User: The target is a transposase IS200-like domain-containing protein from Bacteroidota, and the site is a mostly helical surface with both hydrophobic and charged side chains.

Target sequence: MNGTRDFIYIHALWAIKDDQSLLPLSIRKVLFTFIQKEAVANGIQLLAINGPADHVHCLFKLMPFQHVSGIVKQLKETTAEWLNNNKLLQHPFEWDEAFAVYSVSPTTIDKATDYIVKQEQYHATKTLAQELEAFDKMNAHL

Starting minibinder: MEVRVLNNMRMELLPPEKDGDGNIYIIVILTNEDGREYIVAVEVIYDPDDPDLDADNIDVVIRQTPSGEFIVRARRSDGRPVRYRVVVARAN

Predicted structure:
């Protein structure tokens, strides 16, 4: 074989800490731009990023030598520090400690990307809790 | 659409976006000669009296003062004023 084949895709999700002010859309646009730059700088192949006012969705390709929770924690730590250092929000900002990660089949990457791109549309009628419940039900038979 | 930076900076203009309320987001990444990077987001507020407002008819001019503050002006390409907000953050 000529070279390693690595086609592992991760959909990650993390939310603001409870009782924090929501993220305004203008702040989210700057935040997502910053995350894209951080991903490039740290060798993270980010395929999609979006989110409503209370949580973030990322889709990335995982290299076999990378640690999934390590990537998510690094992005969460770096962005919280960055938001606070730039004083973009009125209160000290924190992410909730928890996060979710899901594997994505190479054959469904386009569907996962579309879902992430349309997060504002999805959350026009659905809360984060409802979204997480749907993912839990999807994975209940695994 | 024309986005200009009056300083000697490298500029990367991201594809503009529109939200469900009709607000338009113009996002620019600027890198100065010292390698400092900035993200500038211009939110142009929807105006029901101007339904044809879109990214392609908005012009933006950006300047950084000697103190490091960014001054951002947005207007319609035909010169009409627009309501807008600016967020600036240092990326590195």
């Amino acid at each position: 074989m000529n070279g390693t084949r690595d086609f592992i895709y991760i959909h990650a999700l993390w939310a603001i800490k409870d009782d924090q002010s929501l993220l305004p859309l203008s702040i989210r646009k700057v935040l997502f731009t910053f995350i894209q730059k951080e991903a490039v700088a740290n060798g993270i192949q980010l395929l999609a990023i979006n989110g409503p006012a209370d949580h973030v969705h990322c889709l990335f390709k995982l290299m076999p030598f990378q640690h999934v929770s390590g990537i998510v924690k690094q992005l969460k730590e770096t962005t919280a520090e960055w938001l606070n250092n730039n004083k973009l929000l009125q209160h000290p900002f924190e992410w909730d400690e928890a996060f979710a990660v899901y594997s994505v089949s190479p054959t469904t990457i386009d569907k996962a990307t579309d879902y992430i791109v349309k997060q504002e549309q999805y959350h026009a009628t659905k809360t984060l809790a409802q979204e997480l419940e749907a993912f839990d039900k999807m994975n209940a038979h695994l | 659409m024309e986005v200009r930076v009056l300083n000697n900076m490298r500029m990367e203009l991201l594809p503009p976006e529109k939200d469900g309320d009709g607000n338009i987001y113009i996002i620019v990444i600027l890198t100065n000669e010292d390698g400092r990077e900035y993200i500038v987001a211009v939110e142009v507020i929807y105006d029901p009296d101007d339904p044809d407002l879109d990214a392609d008819n908005i012009d933006v001019v950006i300047r950084q003062t000697p103190s490091g503050e960014f001054i951002v002006r947005a207007r319609r390409s035909d010169g009409r004023p627009v309501r807008y907000r600016v967020v600036v953050a240092r990326a590195n």

How do the two meet?

Advisor: Every structure and outcome here is computed, with nothing measured. The binder's strands lie against the site, with its Ile39 on target Val30, Thr33 and Phe34, and its Glu17 and Glu37 pairing with target Lys29 and Lys37. Each step modifies the incumbent, the best design so far, and is compared with it.

User: What do p.Ile29His and p.Ile39Trp do?

Advisor: The variant is predicted to bind far more weakly. Binder Ile29 originally rests against target Thr33 and Lys37, next to the patch under binder Ile39, but now no reliable complex emerges. A polar ring and a bulky one may fit poorly here, though their effects cannot be separated.

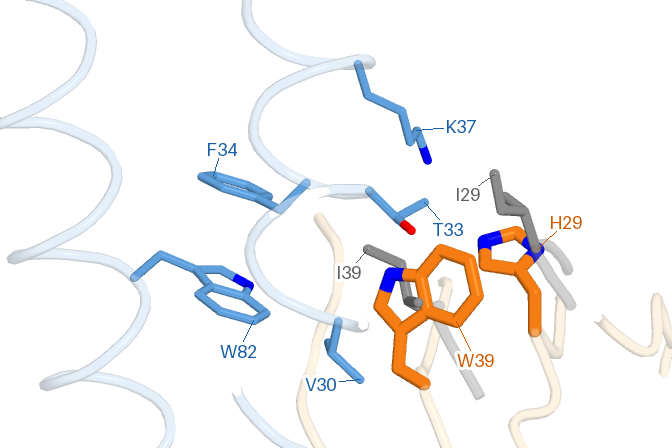
Binder p.Ile39Trp and p.Ile29His near target Val30, Thr33, Phe34 and Lys37, with old side chains gray, new ones orange and target residues blue. Throughout, dashed lines are the polar contacts of just the one model drawn; the text goes by what most predictions agree on, which may be fewer bonds.

User: What about p.Val87Leu with p.Arg90Gln?

Advisor: Predicted binding is weaker. Binder Leu87 keeps valine's contacts with target Ile27 and Val30 and adds target Leu88, while binder Gln90 retains the backbone hydrogen bonds to target Trp82 and Asn86. These contacts do not explain the decline.

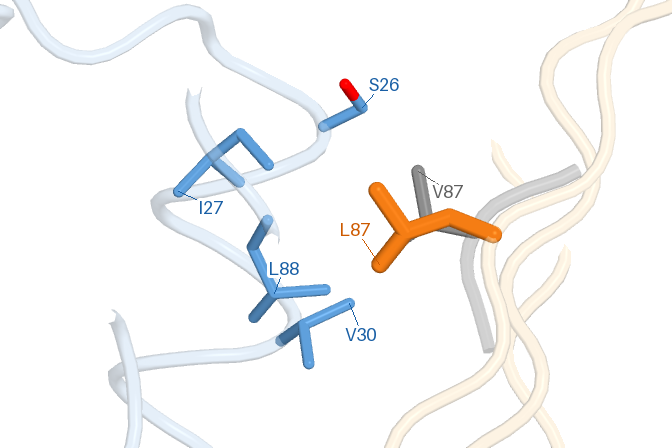
Binder p.Val87Leu near target Ser26, Ile27, Val30 and Leu88.

User: And p.Glu17Ser with p.Ile27Thr?

Advisor: Expected binding is about the same, so the incumbent stays. Binder position 17 trades its salt bridge to target Lys29 for a hydrogen bond. Binder Ile27 leans on that lysine, whereas threonine only grazes it and target Thr33. Binder Val87 gains contact with target Ser26, perhaps compensating.

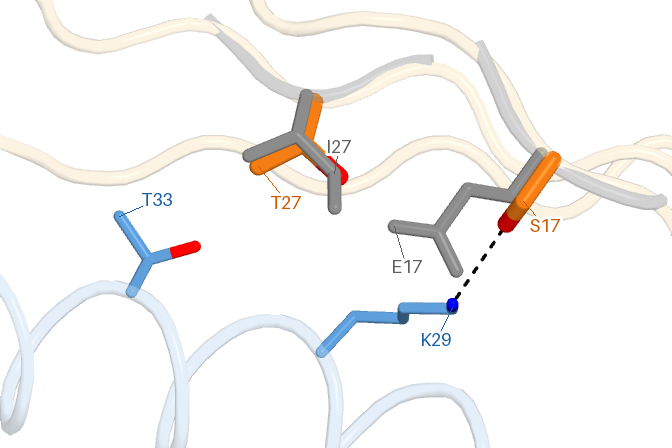
Binder p.Glu17Ser and p.Ile27Thr near target Lys29 and Thr33.

User: What if p.Ile27Thr comes with p.Asn57Asp?

Advisor: That design is predicted to bind more weakly. The smaller, more polar threonine again only skims target Lys29 and Thr33, and binder loop position 57 has no lasting contact in either form. Lost packing against the lysine is plausible as a cause, but is not isolated.

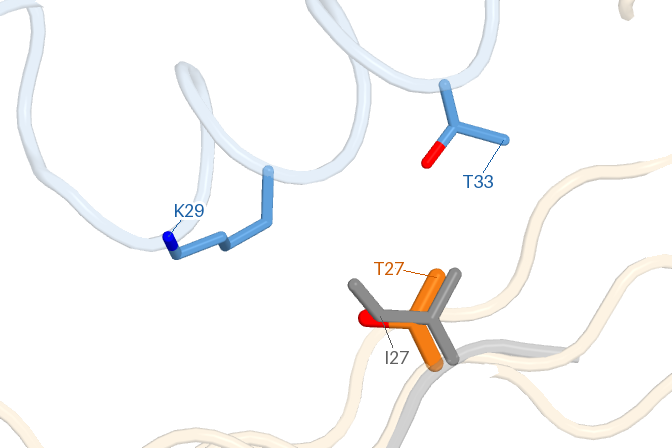
Binder p.Ile27Thr beside target Lys29 and Thr33.

User: How does p.Val87Ile fare?

Advisor: It is predicted to bind more tightly and becomes the incumbent. Binder Ile87 keeps target Ile27 and Val30 and also reaches Ser26. Isoleucine adds a carbon while preserving the branch near the backbone that suits a strand. Leucine lacks that branch, which may matter, although it came with a second substitution.

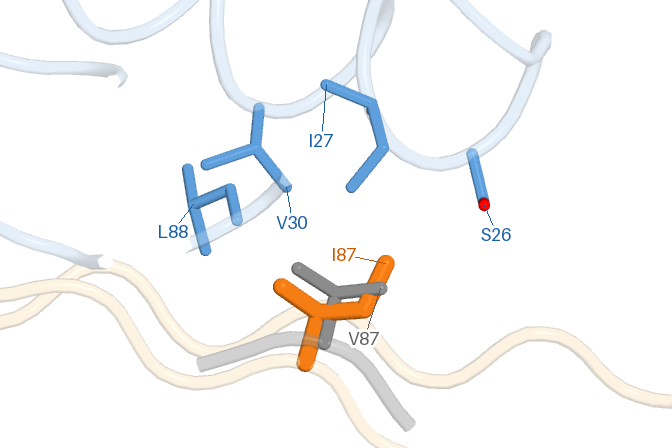
Binder p.Val87Ile near target Ser26, Ile27, Val30 and Leu88.

User: What follows from p.Ile29Met and p.Glu37Arg?

Advisor: Modelled binding weakens. Binder Met29 meets target Thr33 and Lys37, as isoleucine does. Binder Arg37 loses glutamate's salt bridge and only brushes target Lys37, which pairs with binder Glu12 instead. Placing a positive charge beside the lysine may be the cost, though methionine could contribute.

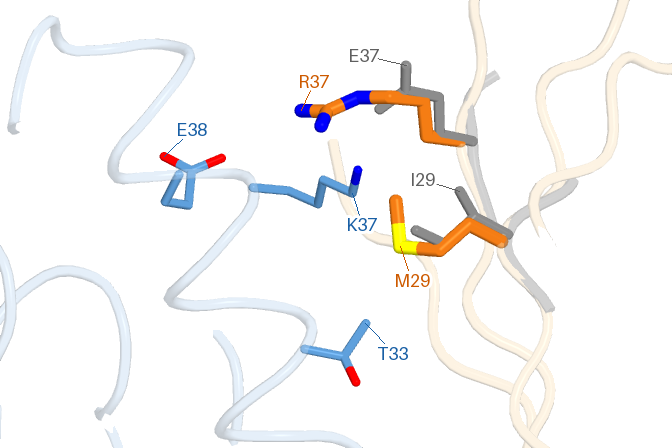
Binder p.Ile29Met and p.Glu37Arg near target Thr33, Lys37 and Glu38.

User: And p.Ile39Asp with p.Ala89Thr?

Advisor: Far weaker binding is predicted, with no dependable placement of the binder. Aspartate puts a charge where isoleucine covers target Val30, Thr33 and Phe34. Threonine adds bulk where alanine nestles against target Trp82, Asn86 and Leu88. Either could disrupt the fit.

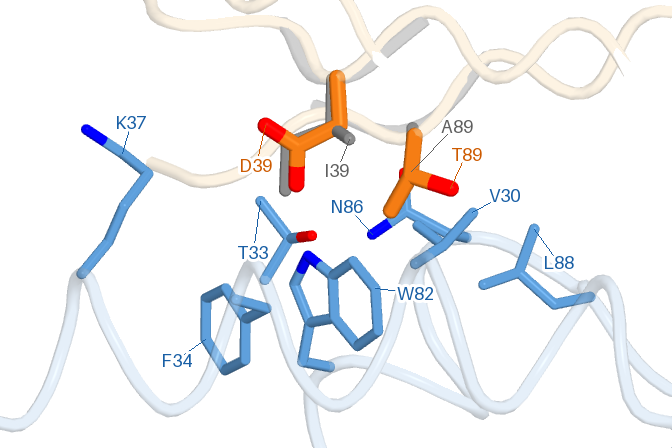
Binder p.Ile39Asp and p.Ala89Thr, overlaid on the incumbent's pose, near target Val30, Phe34, Trp82 and Leu88.

User: What do p.Glu43Leu and p.Ala91Asn bring?

Advisor: This pair is predicted to bind more weakly. Binder position 43 loses its faint touch on target Ser26, and position 91 leaves target Lys37 to graze Phe34, Glu38 and Trp82. Binder Tyr38 gains contacts with target Phe34, Lys37 and Glu38, but binder Glu37 loses its salt bridge, and binder Glu17 and Ile39 lose packing against target Lys29 and Val30, respectively. The interface seems to shift.

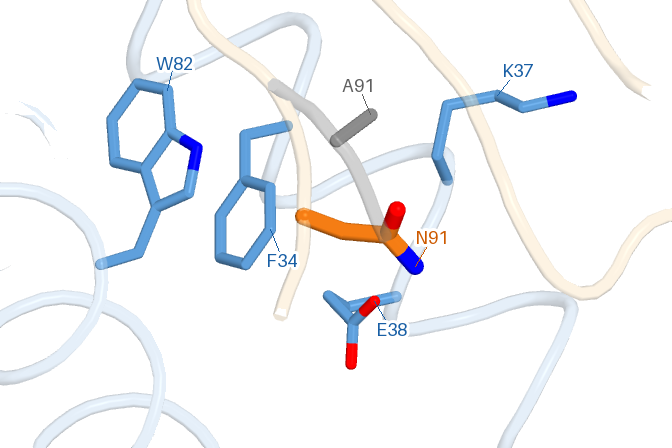
Binder p.Ala91Asn near target Phe34, Lys37, Glu38 and Trp82.

User: How about p.Ala41Trp with p.Ala89Phe?

Advisor: Binding is expected to be far weaker, and no trustworthy arrangement appears. In the incumbent, binder Ala41 just reaches target Val30, while binder Ala89 already sits against target Trp82, Asn86 and Leu88. One or both aromatic rings may be too large.

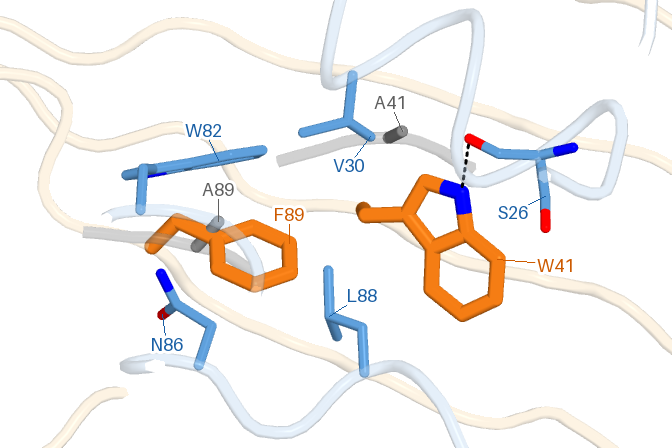
Binder p.Ala89Phe and p.Ala41Trp near target Ser26, Val30, Trp82, Asn86 and Leu88.

User: What does p.Leu6Glu change?

Advisor: Predicted binding is essentially unchanged, and the substitution is not kept. Neither side chain at this binder loop position holds a contact with the target, which probably explains the tolerance.

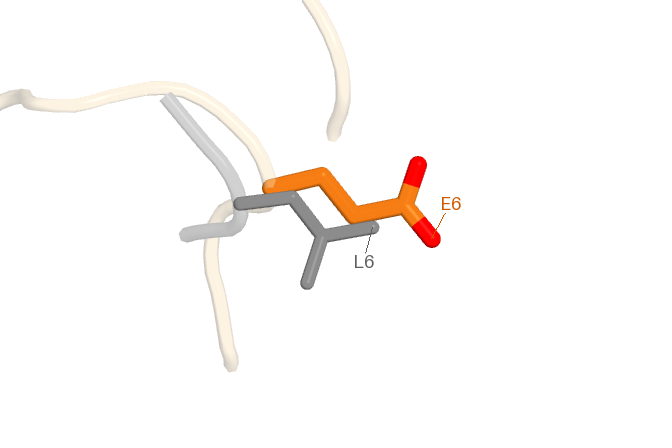
Binder p.Leu6Glu, with no target residue close enough to draw.

User: And p.Ile39Pro?

Advisor: The design is predicted to bind far more weakly. Proline keeps target Val30 but loses Thr33 and Phe34. Binder Tyr25, Ile29 and Ile87 also lose packing against target Lys29, Lys37 and Val30, respectively. Proline lacks the backbone NH used in strand pairing, so it may distort the sheet as well as cover less surface.

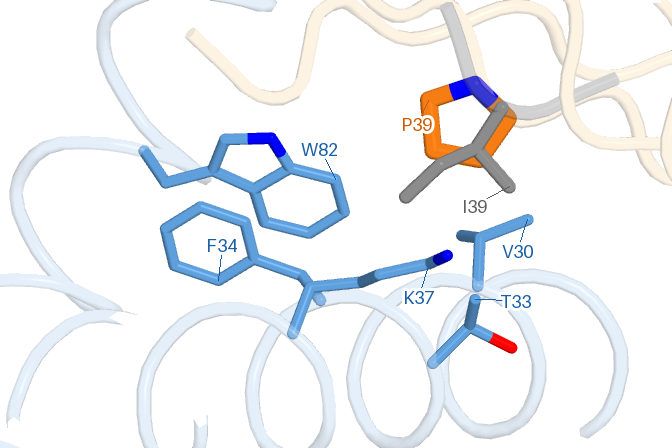
Binder p.Ile39Pro near target Val30, Thr33 and Phe34.

User: What happens with p.Asp19Gly and p.Val88Arg?

Advisor: Tighter binding is predicted, so both join Ile87 in the incumbent. Binder Asp19 lies against target Leu25, which glycine hardly reaches. Binder position 88 only grazes target Leu88 before and after, and binder Glu17 loses packing against target Lys29. The contacts leave this gain unexplained.

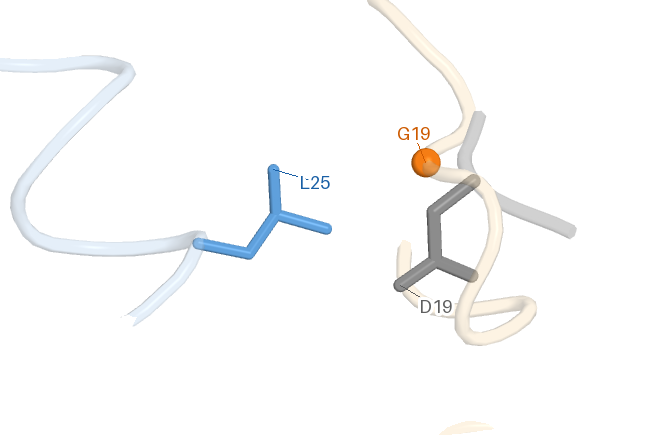
Binder p.Asp19Gly beside target Leu25.

User: What about p.Glu43Lys?

Advisor: Predicted binding falls sharply. Binder Glu43 only brushes target Ser26, and lysine makes no persistent contact, a difference too small to explain the result. Charge reversal might be unfavorable near a helix bearing target Lys29 and Lys37.

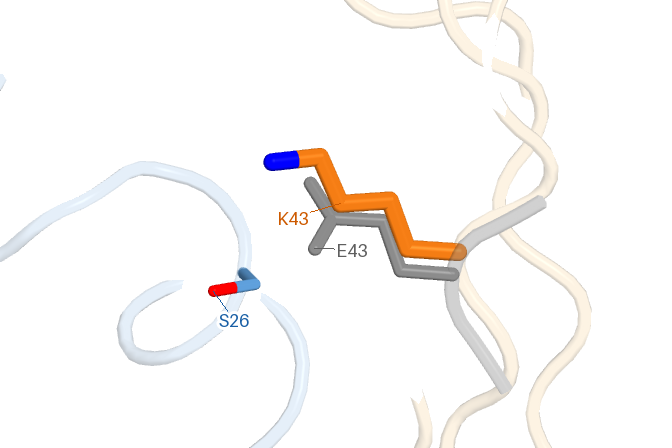
Binder p.Glu43Lys beside target Ser26.

User: And p.Glu43Val with p.Ile87Leu?

Advisor: This variant is predicted to bind far more weakly, with no credible docked structure. It removes the acid near target Ser26 and reshapes the side chain resting on target Ser26 and Val30. Both changes echo earlier setbacks, so neither can be singled out.

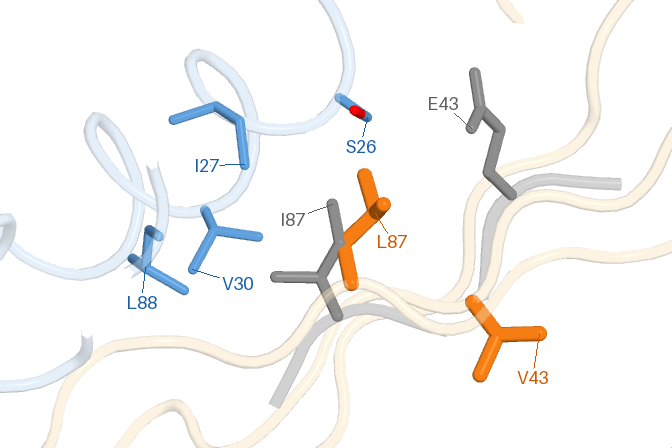
Binder p.Ile87Leu and p.Glu43Val, overlaid on the incumbent's pose, near target Ser26, Ile27, Val30 and Leu88.

User: How does p.Ile27Thr do alongside p.Pro51Asp?

Advisor: Weaker binding is expected. Binder position 27 gives up target Lys29 and only skims Thr33, although binder Glu17 regains packing against that lysine. Binder loop position 51 makes no stable contact either way. Threonine may again cover the lysine less well.

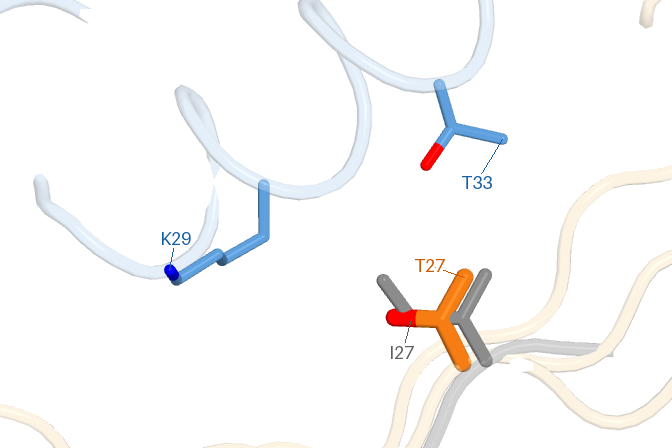
Binder p.Ile27Thr near target Lys29 and Thr33.

User: What of p.Arg88Glu with p.Ala91Arg?

Advisor: Modelled binding stays about level, and the incumbent stands. Binder position 88 still only grazes target Leu88. Binder Arg91 keeps alanine's contact with target Lys37, adds Phe34 and forms a salt bridge with Glu38. Target Lys37 switches partners from binder Glu37 to Glu12. The added contacts bring no clear net benefit.

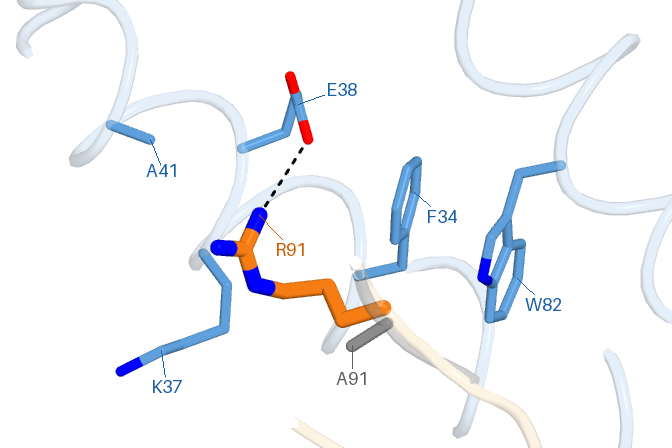
Binder p.Ala91Arg near target Phe34, Lys37, Glu38 and Trp82.

User: And p.Asn32Asp with p.Ala41Leu?

Advisor: The pair is predicted to bind more tightly and is carried forward. Where alanine scarcely reaches target Val30, binder Leu41 settles against both Ser26 and Val30, though binder Leu14 loses target Thr33. Binder position 32 has no regular contact before or after. Leucine plausibly fills spare room, but this step does not separate it from the added negative charge.

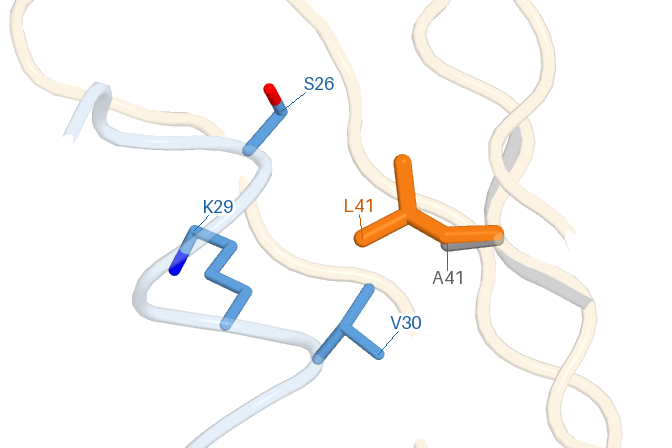
Binder p.Ala41Leu near target Ser26, Lys29 and Val30.

User: Which design is best overall?

Advisor: The one carrying p.Asp19Gly, p.Asn32Asp, p.Ala41Leu, p.Val87Ile and p.Val88Arg. It is predicted to bind far more tightly than the start, with a confidently modelled interface.

Its sequence: MEVRVLNNMRMELLPPEKGGDGNIYIIVILTDEDGREYIVLVEVIYDPDDPDLDADNIDVVIRQTPSGEFIVRARRSDGRPVRYRVIRARAN

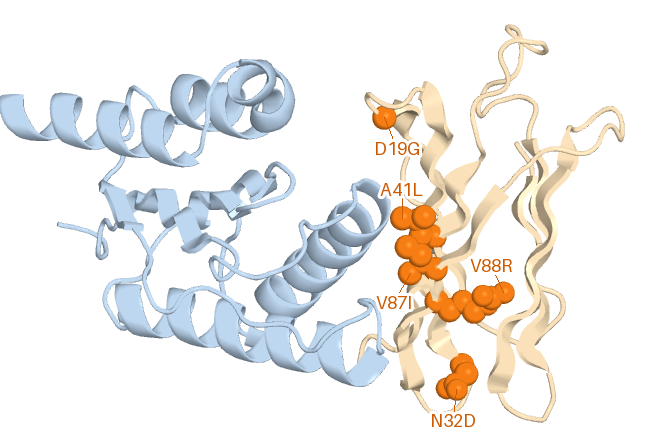
The final complex, with the target pale blue, the binder pale orange and side chains that differ from the start as orange spheres.

User: What does this target want from a binder?

Advisor: The predictions favor medium-sized aliphatic side chains along the target helix: binder Ile39 on Val30, Thr33 and Phe34, binder Ile87 on Ser26, Ile27 and Val30, and binder Leu41 on Ser26 and Val30. Around these, binder Tyr25, Ile27 and Ile29 cushion target Lys29 and Lys37, while binder Glu17 and Glu37 pair with their charges. A small binder Ala89 fits against target Trp82, Asn86 and Leu88, beside backbone hydrogen bonds from binder position 90.

They also favor keeping binder Glu43, despite its slight contact. The clearest things to avoid in the binder are lysine there and proline at 39. Paired substitutions argue less directly against charge or a large ring at 39, extra bulk at 89, arginine at 37, leucine at 87 and threonine at 27.